Student: The target is a DUF6970 domain-containing protein from the SAR202 cluster: MAKWVADLEAGKVEFPPQSITKYQYQGQTVYHVVKQCCDQFSDLLDAEGNLIGHPDGGITGRGDGETQFSPSNLKGEEIWQGR

The starting nanobody, numbered sequentially like the target, is: QVQLVESGGGLVQAGGSLRLSCAASGNISKTYWMGWYRQTPGSQRELVATILMEEKDYAGNTNYVDSVKGRFTISGDNAKNTVYLQMSSLKPEDTAVYYCNLWFILSSGDEFYFYWGQGTQVTVSS

Co-folded model of the target and the binder:
């Protein structure tokens, strides 16, 4: 599915996310989604795909100011890296 | 499988307005992103606007490239899985093929899915 869409875009690709990284965080699986440009907030999703919040990104790098995500000693698993 | 149906493109005079629509159907996650991108011949496809399709209205759910801020508005109708791009104060440099995009993550399979529409031509005459 993703490969098929990428083949349609050959030679000019700008994928929506810059990266998606999976973490085990406080006993739960979460996904951290970083966008490609334009001072966009990052998204943090739970294992069910629900939005937890926007923990970073934006002009200040602090996201929505309400979501804490401190993965400093966690090793993330890269699910997606934009090209 | 997800299908995207775009509409609303066409020829318009500079200073005019157009409204693009993109309706999504198929097996889509509860939370997903939609957006509009545009491309001119010989250039890379560029972001125009994005929206997070989510019931709650969070800050940062919409984003725009600087060149369209104040002129373009992205909006969504979650009940119809449809995104809109209201384009106003159109300029000749807005001429491009506009593509609808939808993507989401399936956490059960650690899988990332994304889809593109076929594109709709917007031509702004001077």
């Amino acid at each position: 599915m993703a490969k098929w869409v990428a083949d349609l875009e050959a030679g000019k690709v700008e994928f929506p996310p810059q990266s998606i990284t999976k973490y085990q965080y406080q006993g739960q699986t979460v996904y951290h989604v970083v966008k490609q440009c334009c001072d966009q907030f990052s998204d943090l999703l739970d294992a069910e795909g629900n939005l937890i919040g926007h923990p970073d990104g934006g002009i200040t790098g602090r996201g929505d100011g309400e979501t804490q995500f401190s993965p400093s000693n966690l090793k993330g698993e890269e699910i997606w890296q934009g090209r | 499988q997800v299908q995207l149906v775009e509409s609303g493109g066409g020829l318009v005079q500079a200073g005019g307005s157009l409204r693009l629509s993109c309706a999504a159907s198929g097996n889509i996650s509860k939370t997903y992103w939609m957006g509009w991108y545009r491309q001119t011949p010989g250039s890379q496809r560029e972001l125009v606007a994005t929206i997070l399709m989510e019931e709650k209205d969070y800050a940062g759910n919409t984003n725009y490239v600087d060149s369209v801020k104040g002129r373009f508005t992205i909006s969504g109708d979650n009940a119809k899985n449809t995104v809109y791009l209201q384009m106003s104060s159109l300029k000749p440099e807005d001429t491009a093929v506009y593509y609808c995009n939808l993507w989401f993550i399936l956490s059960s399979g650690d899988e990332f899915y994304f889809y593109w529409g076929q594109g709709t031509q917007v031509t702004v005459s001077s």

All structures and binding effects here are computed rather than measured.

Would L52D/I105T/F112L be a predicted gain or loss for binding?

Tutor: A loss. In the starting design, our reference, Leu52 rests on target Leu51, Ile105 on Ile20, and Phe112 on Ile20 and Trp80. The candidate has no reliable pose. Polar replacements probably suit these greasy spots poorly, but no edit can be singled out.

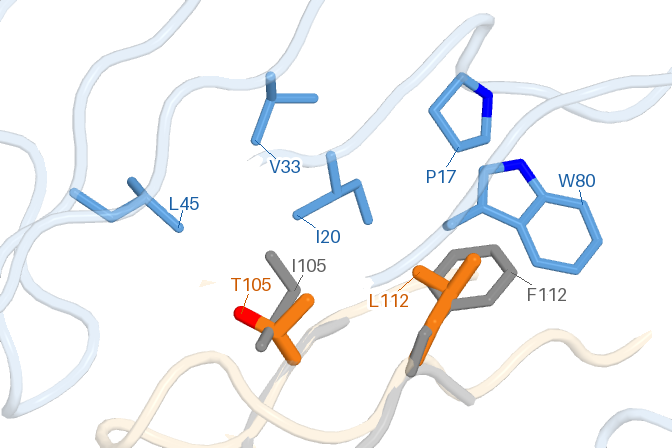
F112L and I105T overlaid on the reference pose near target Ile20 and Trp80, with old side chains gray, new ones orange and target residues blue. Dashes in these pictures mark polar contacts in a single prediction; some don't hold up in repeat predictions, and the text doesn't count them.

Student: Is the predicted effect of D110T on affinity positive, negative or null?

Tutor: Negative. Asp110, in CDR3, forms a salt bridge with target Lys22 and a hydrogen bond with Tyr31. Threonine is uncharged and leaves the binding mode uncertain, suggesting these interactions outweigh any repulsion from nearby target Glu77.

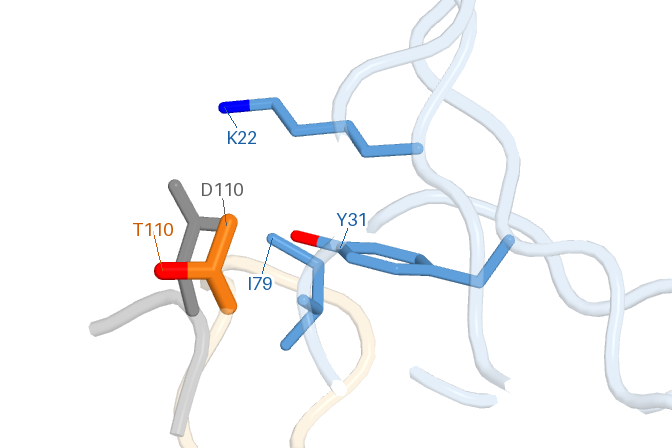
D110T overlaid on the reference pose, with target Lys22, Tyr31 and Ile79.

Student: Is I105E expected to be deleterious to binding?

Tutor: Yes, deleterious. Ile105 in CDR3 lies against target Ile20, and with glutamate no convincing complex emerges. Burying a charge against a hydrocarbon side chain is probably too costly.

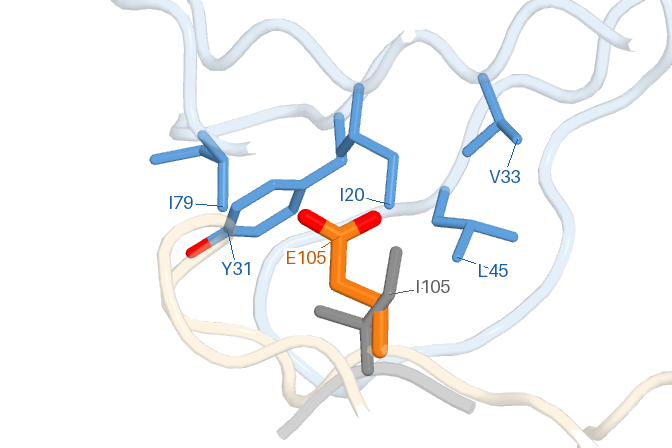
I105E overlaid on the reference pose, with target Ile20, Val33 and Leu45.

Student: Does T50I/F112Q/Y115Q make this a weaker binder in the predictions?

Tutor: Yes, weaker, with no dependable pose. Thr50 and Tyr115 only graze target Gln40 and Val5, respectively. Putting polar glutamine where Phe112 meets target Ile20 and Trp80 is a plausible cause, though it is not isolated.

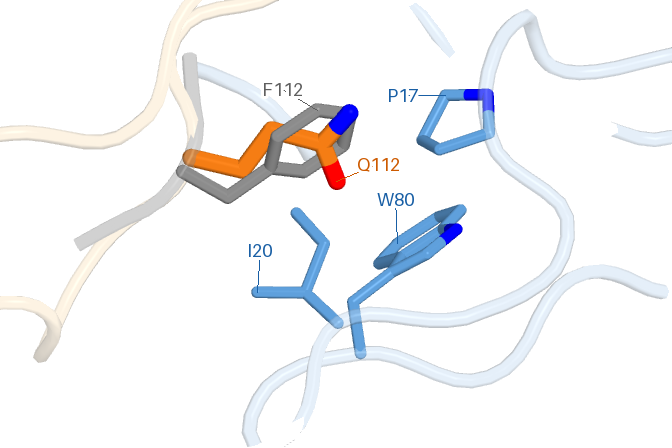
F112Q overlaid on the reference pose, with target Pro17, Ile20 and Trp80.

Student: Would K30L/A59N/F112L be a computed gain or loss?

Tutor: A loss. Lys30 in CDR1 just brushes target Asn50, Ala59 has no lasting contact, and leucine keeps position 112 hydrophobic. The candidate cannot be placed confidently, and the old contacts do not explain why.

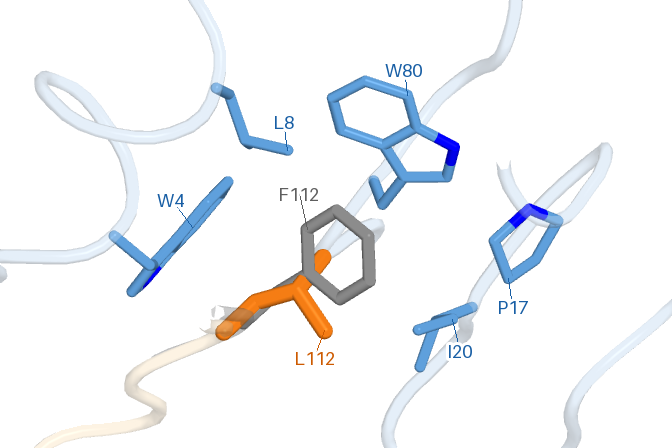
F112L with target Leu8, Ile20 and Trp80.

Student: Is the modelled effect of E55Y/F112L/Y115T positive, negative or null?

Tutor: Positive, so this becomes the reference. Leu112 keeps target Trp80 and trades Ile20 for Leu8. Position 55 makes no steady contact either way, and Thr115 gives up tyrosine's faint touch on target Val5. The pose shifts, bringing binder Glu54 onto target Leu51. Leucine may fit this hydrophobic patch well, but F112L also appears in two losing candidates, so the credit belongs to the combination.

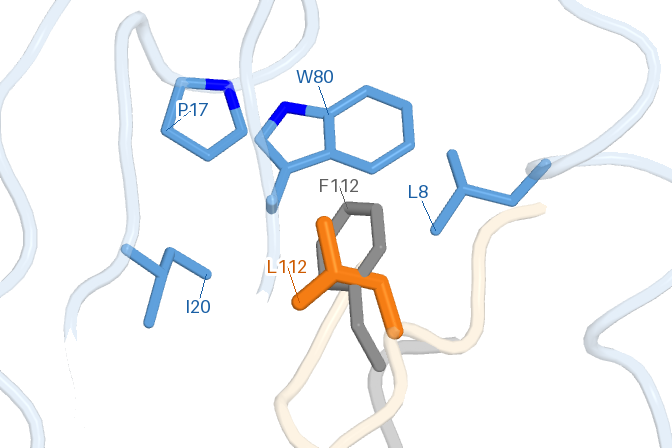
F112L with target Leu8, Pro17, Ile20 and Trp80.

Student: Is L112F/T115Y predicted to be deleterious?

Tutor: Yes, strongly. Restoring both aromatics replaces the leucine lying against target Leu8 and Trp80, and no reliable pose remains. Tyr55 is still present, so it cannot deliver the previous gain alone. Leu112, Thr115 or both appear to be needed.

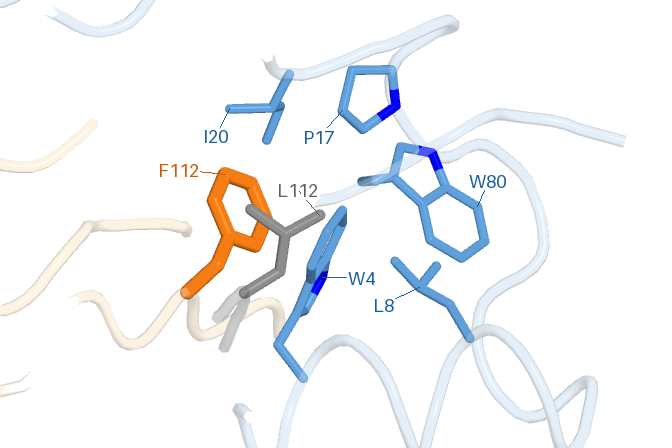
L112F with target Trp4, Leu8, Ile20 and Trp80.

Student: Does F114L weaken predicted binding?

Tutor: No, it is about unchanged, and the reference keeps Phe114. This CDR3 position moves from target Leu8 to Pro16 as the pose shifts. Binder Thr50 gains a hydrogen bond to target Gln40, while binder Trp103 loses Ile20. These changes may roughly cancel.

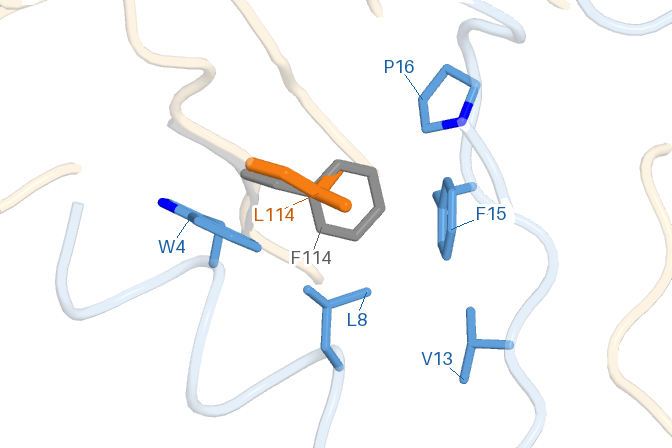
F114L with target Leu8, Phe15 and Pro16.

Student: Would W33Y be a gain or a loss in the predictions?

Tutor: A gain, and it is carried forward. Trp33, in CDR1, touches target Val33, Lys35, Asp43 and Leu45 and hydrogen-bonds to Asp43. Tyrosine retains only the packing and hydrogen bond with Asp43. However, the pose shifts: binder Thr31 now bonds to the backbone at target Gly49 and Leu51, and Phe114 reaches target Trp4, although binder Asn61 loses its bond to target His54. The smaller ring may let the loop settle better while still satisfying the carboxylate.

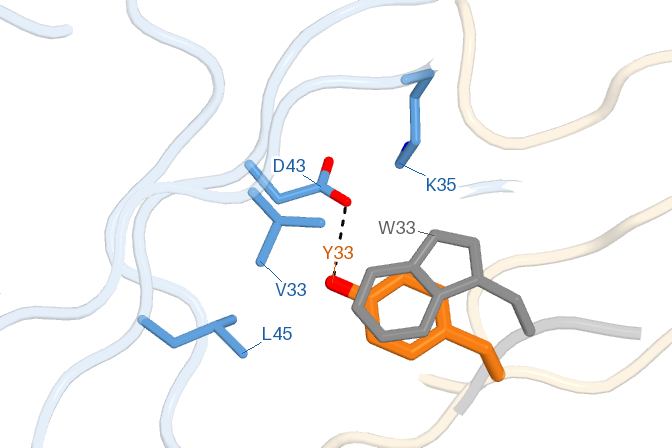
W33Y with target Val33, Lys35, Asp43 and Leu45.

Student: Is the computed effect of Y33L/E54A/F114Y positive, negative or null?

Tutor: Strongly negative, with no trustworthy pose. Leucine cannot hydrogen-bond to target Asp43, alanine shortens the side chain resting on target Leu51, and tyrosine adds a hydroxyl where Phe114 meets target Trp4, Leu8 and Phe15. Any of these could contribute.

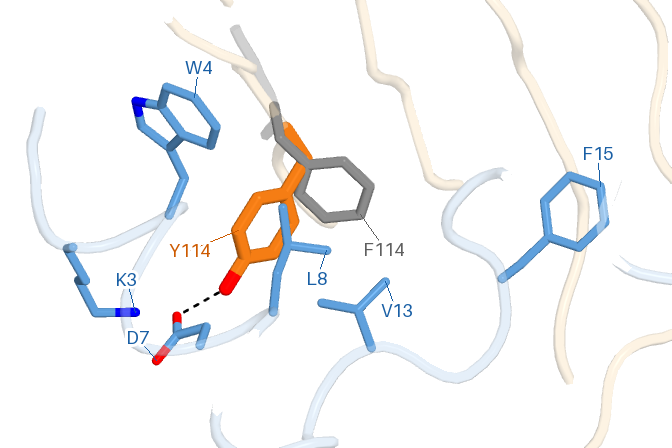
F114Y with target Trp4, Leu8 and Phe15.

Student: Is K30G/S107T deleterious in the predictions?

Tutor: No, it is advantageous and becomes the reference. Gly30, like lysine, only skims target Glu48, Gly49 and Asn50. Thr107 in CDR3 keeps serine's packing on target Tyr31 and Ala47 and its hydrogen bond to the Ala47 backbone, though the backbone bond to Tyr31 goes.

Elsewhere, binder Thr31 trades target Leu45 for Leu51 and loses a bond to Gly49, binder Leu47 meets target Glu14, and binder Glu54 bonds to target His54. Glycine's flexibility or threonine's extra methyl may favor this adjustment, but their effects cannot be separated.

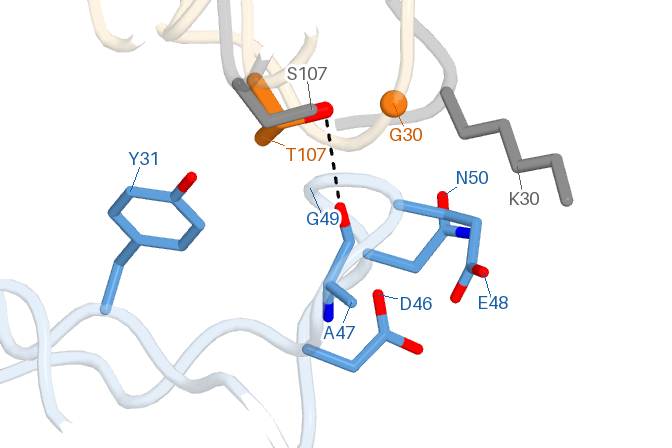
S107T and K30G with target Tyr31, Ala47, Glu48, Gly49 and Asn50.

Student: Does Y33D/L112I/Y113N make this a weaker binder by prediction?

Tutor: Yes, much weaker, and its placement is uncertain. Aspartate replaces the hydrogen-bond donor facing target Asp43 with a like charge, which makes it the likeliest cause. Isoleucine also reshapes the side chain now against target Phe15 and Trp80, whereas Tyr113 hardly reaches target Trp4.

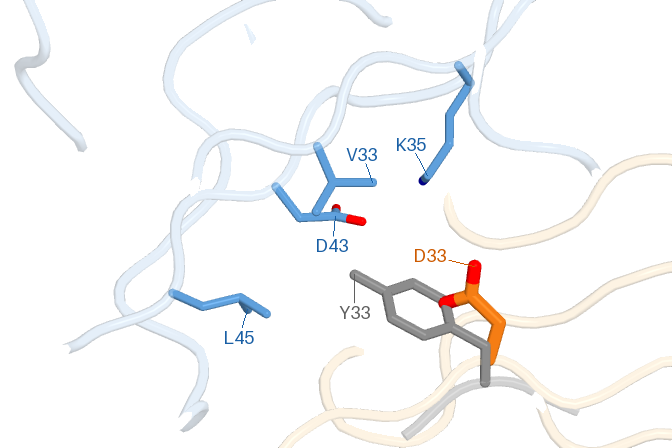
Y33D overlaid on the reference pose, with target Lys35, Asp43 and Leu45.

Student: Would Y58H be a modelled gain or loss?

Tutor: Neither one, so Tyr58 stays. This CDR2 tyrosine leans on target Phe41 and His54, while histidine keeps only Phe41. A smaller ring seems sufficient, suggesting the His54 contact adds little.

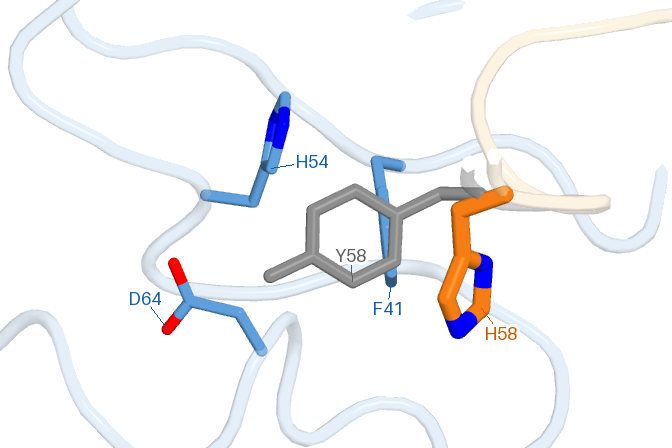
Y58H with target Phe41, His54 and Asp64.

Student: Is the expected effect of G30R/D110N/L112Y positive, negative or null?

Tutor: Strongly negative, with no convincing complex. Asparagine resembles aspartate in shape but cannot form the salt bridge to target Lys22. Tyrosine may also crowd target Phe15 and Trp80, and arginine removes glycine's flexibility. Their separate costs are unknown.

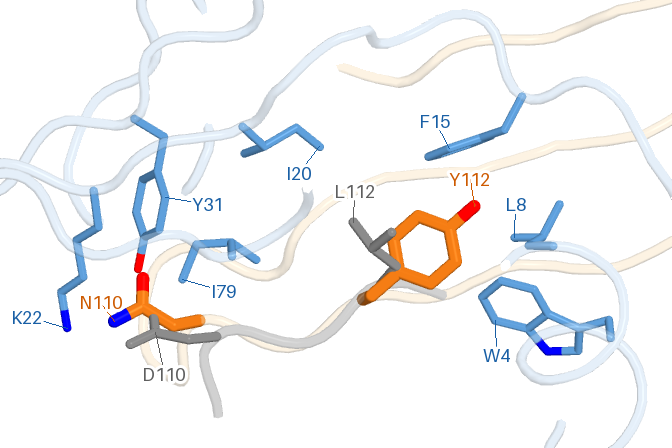
D110N and L112Y overlaid on the reference pose, with target Phe15, Lys22 and Tyr31.

Student: Is G30D/Y33L computed to be deleterious?

Tutor: Yes, severely, and no dependable pose is found. Leucine again removes the hydrogen-bond donor for target Asp43, while Asp30 could place a negative charge near target Glu48. Both candidates carrying Y33L fare badly, though neither isolates it.

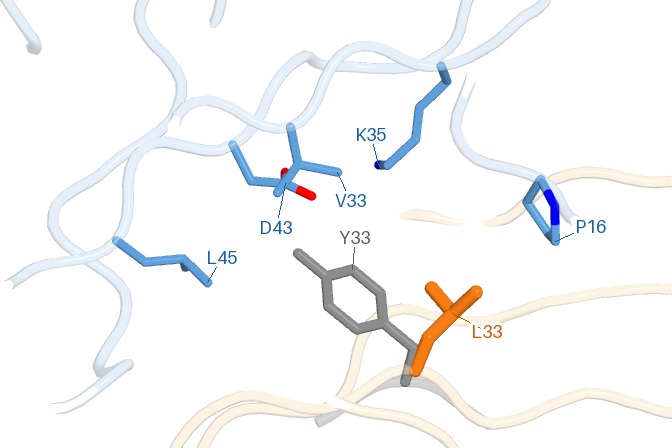
Y33L overlaid on the reference pose, with target Val33, Asp43 and Leu45.

Student: Does T50W/Y58I/D110W weaken modelled binding?

Tutor: Yes, greatly, leaving the pose unresolved. Tryptophan adds bulk where Thr50 meets target Pro16, and isoleucine removes the ring against target Phe41 and His54. Trp110 replaces the aspartate that engages target Lys22, Tyr31 and Ile79. The result fits a need for that charge, although the other edits could also be responsible.

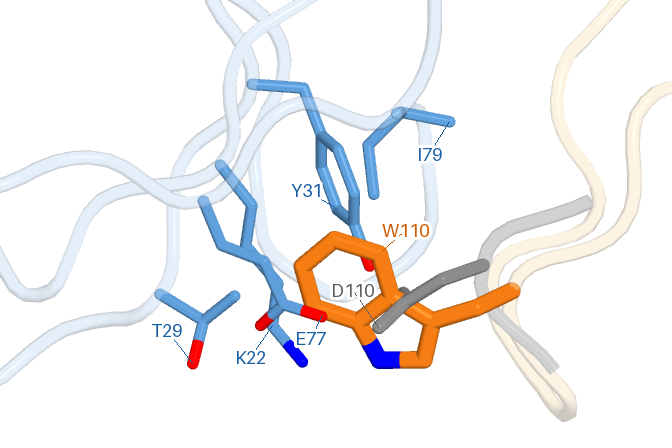
D110W overlaid on the reference pose, with target Lys22, Tyr31, Glu77 and Ile79.

Student: Which design comes out best overall?

Tutor: The one carrying K30G/W33Y/E55Y/S107T/F112L/Y115T, which has a confidently modelled interface and is predicted to bind far better than the start: QVQLVESGGGLVQAGGSLRLSCAASGNISGTYYMGWYRQTPGSQRELVATILMEYKDYAGNTNYVDSVKGRFTISGDNAKNTVYLQMSSLKPEDTAVYYCNLWFILTSGDELYFTWGQGTQVTVSS

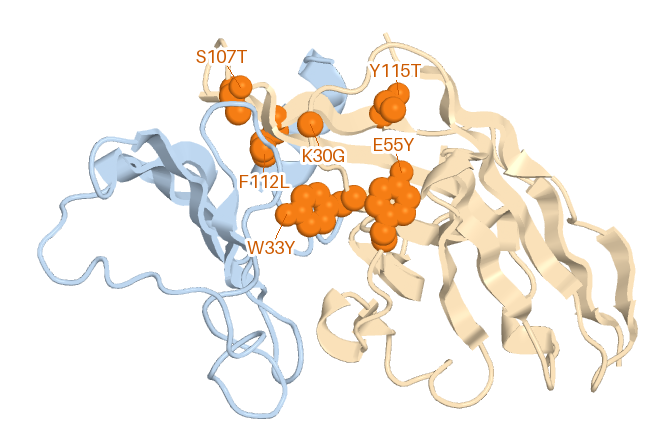
The final complex, with the target pale blue, the binder pale orange and side chains that differ from the start as orange spheres.

Student: What does this target want from a binder?

Tutor: The predictions favor a hydrophobic CDR3 face. Trp103 and Ile105 cover target Ile20, Leu112 meets Phe15 and Trp80, and Phe114 meets Trp4, Leu8 and Phe15, with leucine also tolerated at 114. Beside them, Asp110 supplies a negative charge for target Lys22 and a hydrogen bond to Tyr31, while Thr107 offers a small hydroxyl-bearing side chain to the backbone of target Ala47.

In CDR1, they favor an aromatic donor at 33 for target Asp43, with tyrosine ahead of tryptophan, and Thr31 bonds to the target backbone at Gly49 and Leu51. In CDR2, Leu52 and Glu54 rest on target Leu51, and either tyrosine or histidine at 58 serves against target Phe41. Gly30, Thr107, Tyr55, Leu112 and Thr115 have support only in their combinations.

The clearest predicted liabilities are a negative charge at 105 and the loss of aspartate at 110. On weaker evidence from combined edits, the predictions also discourage leucine or aspartate at 33, and polar or aromatic replacements for Leu112.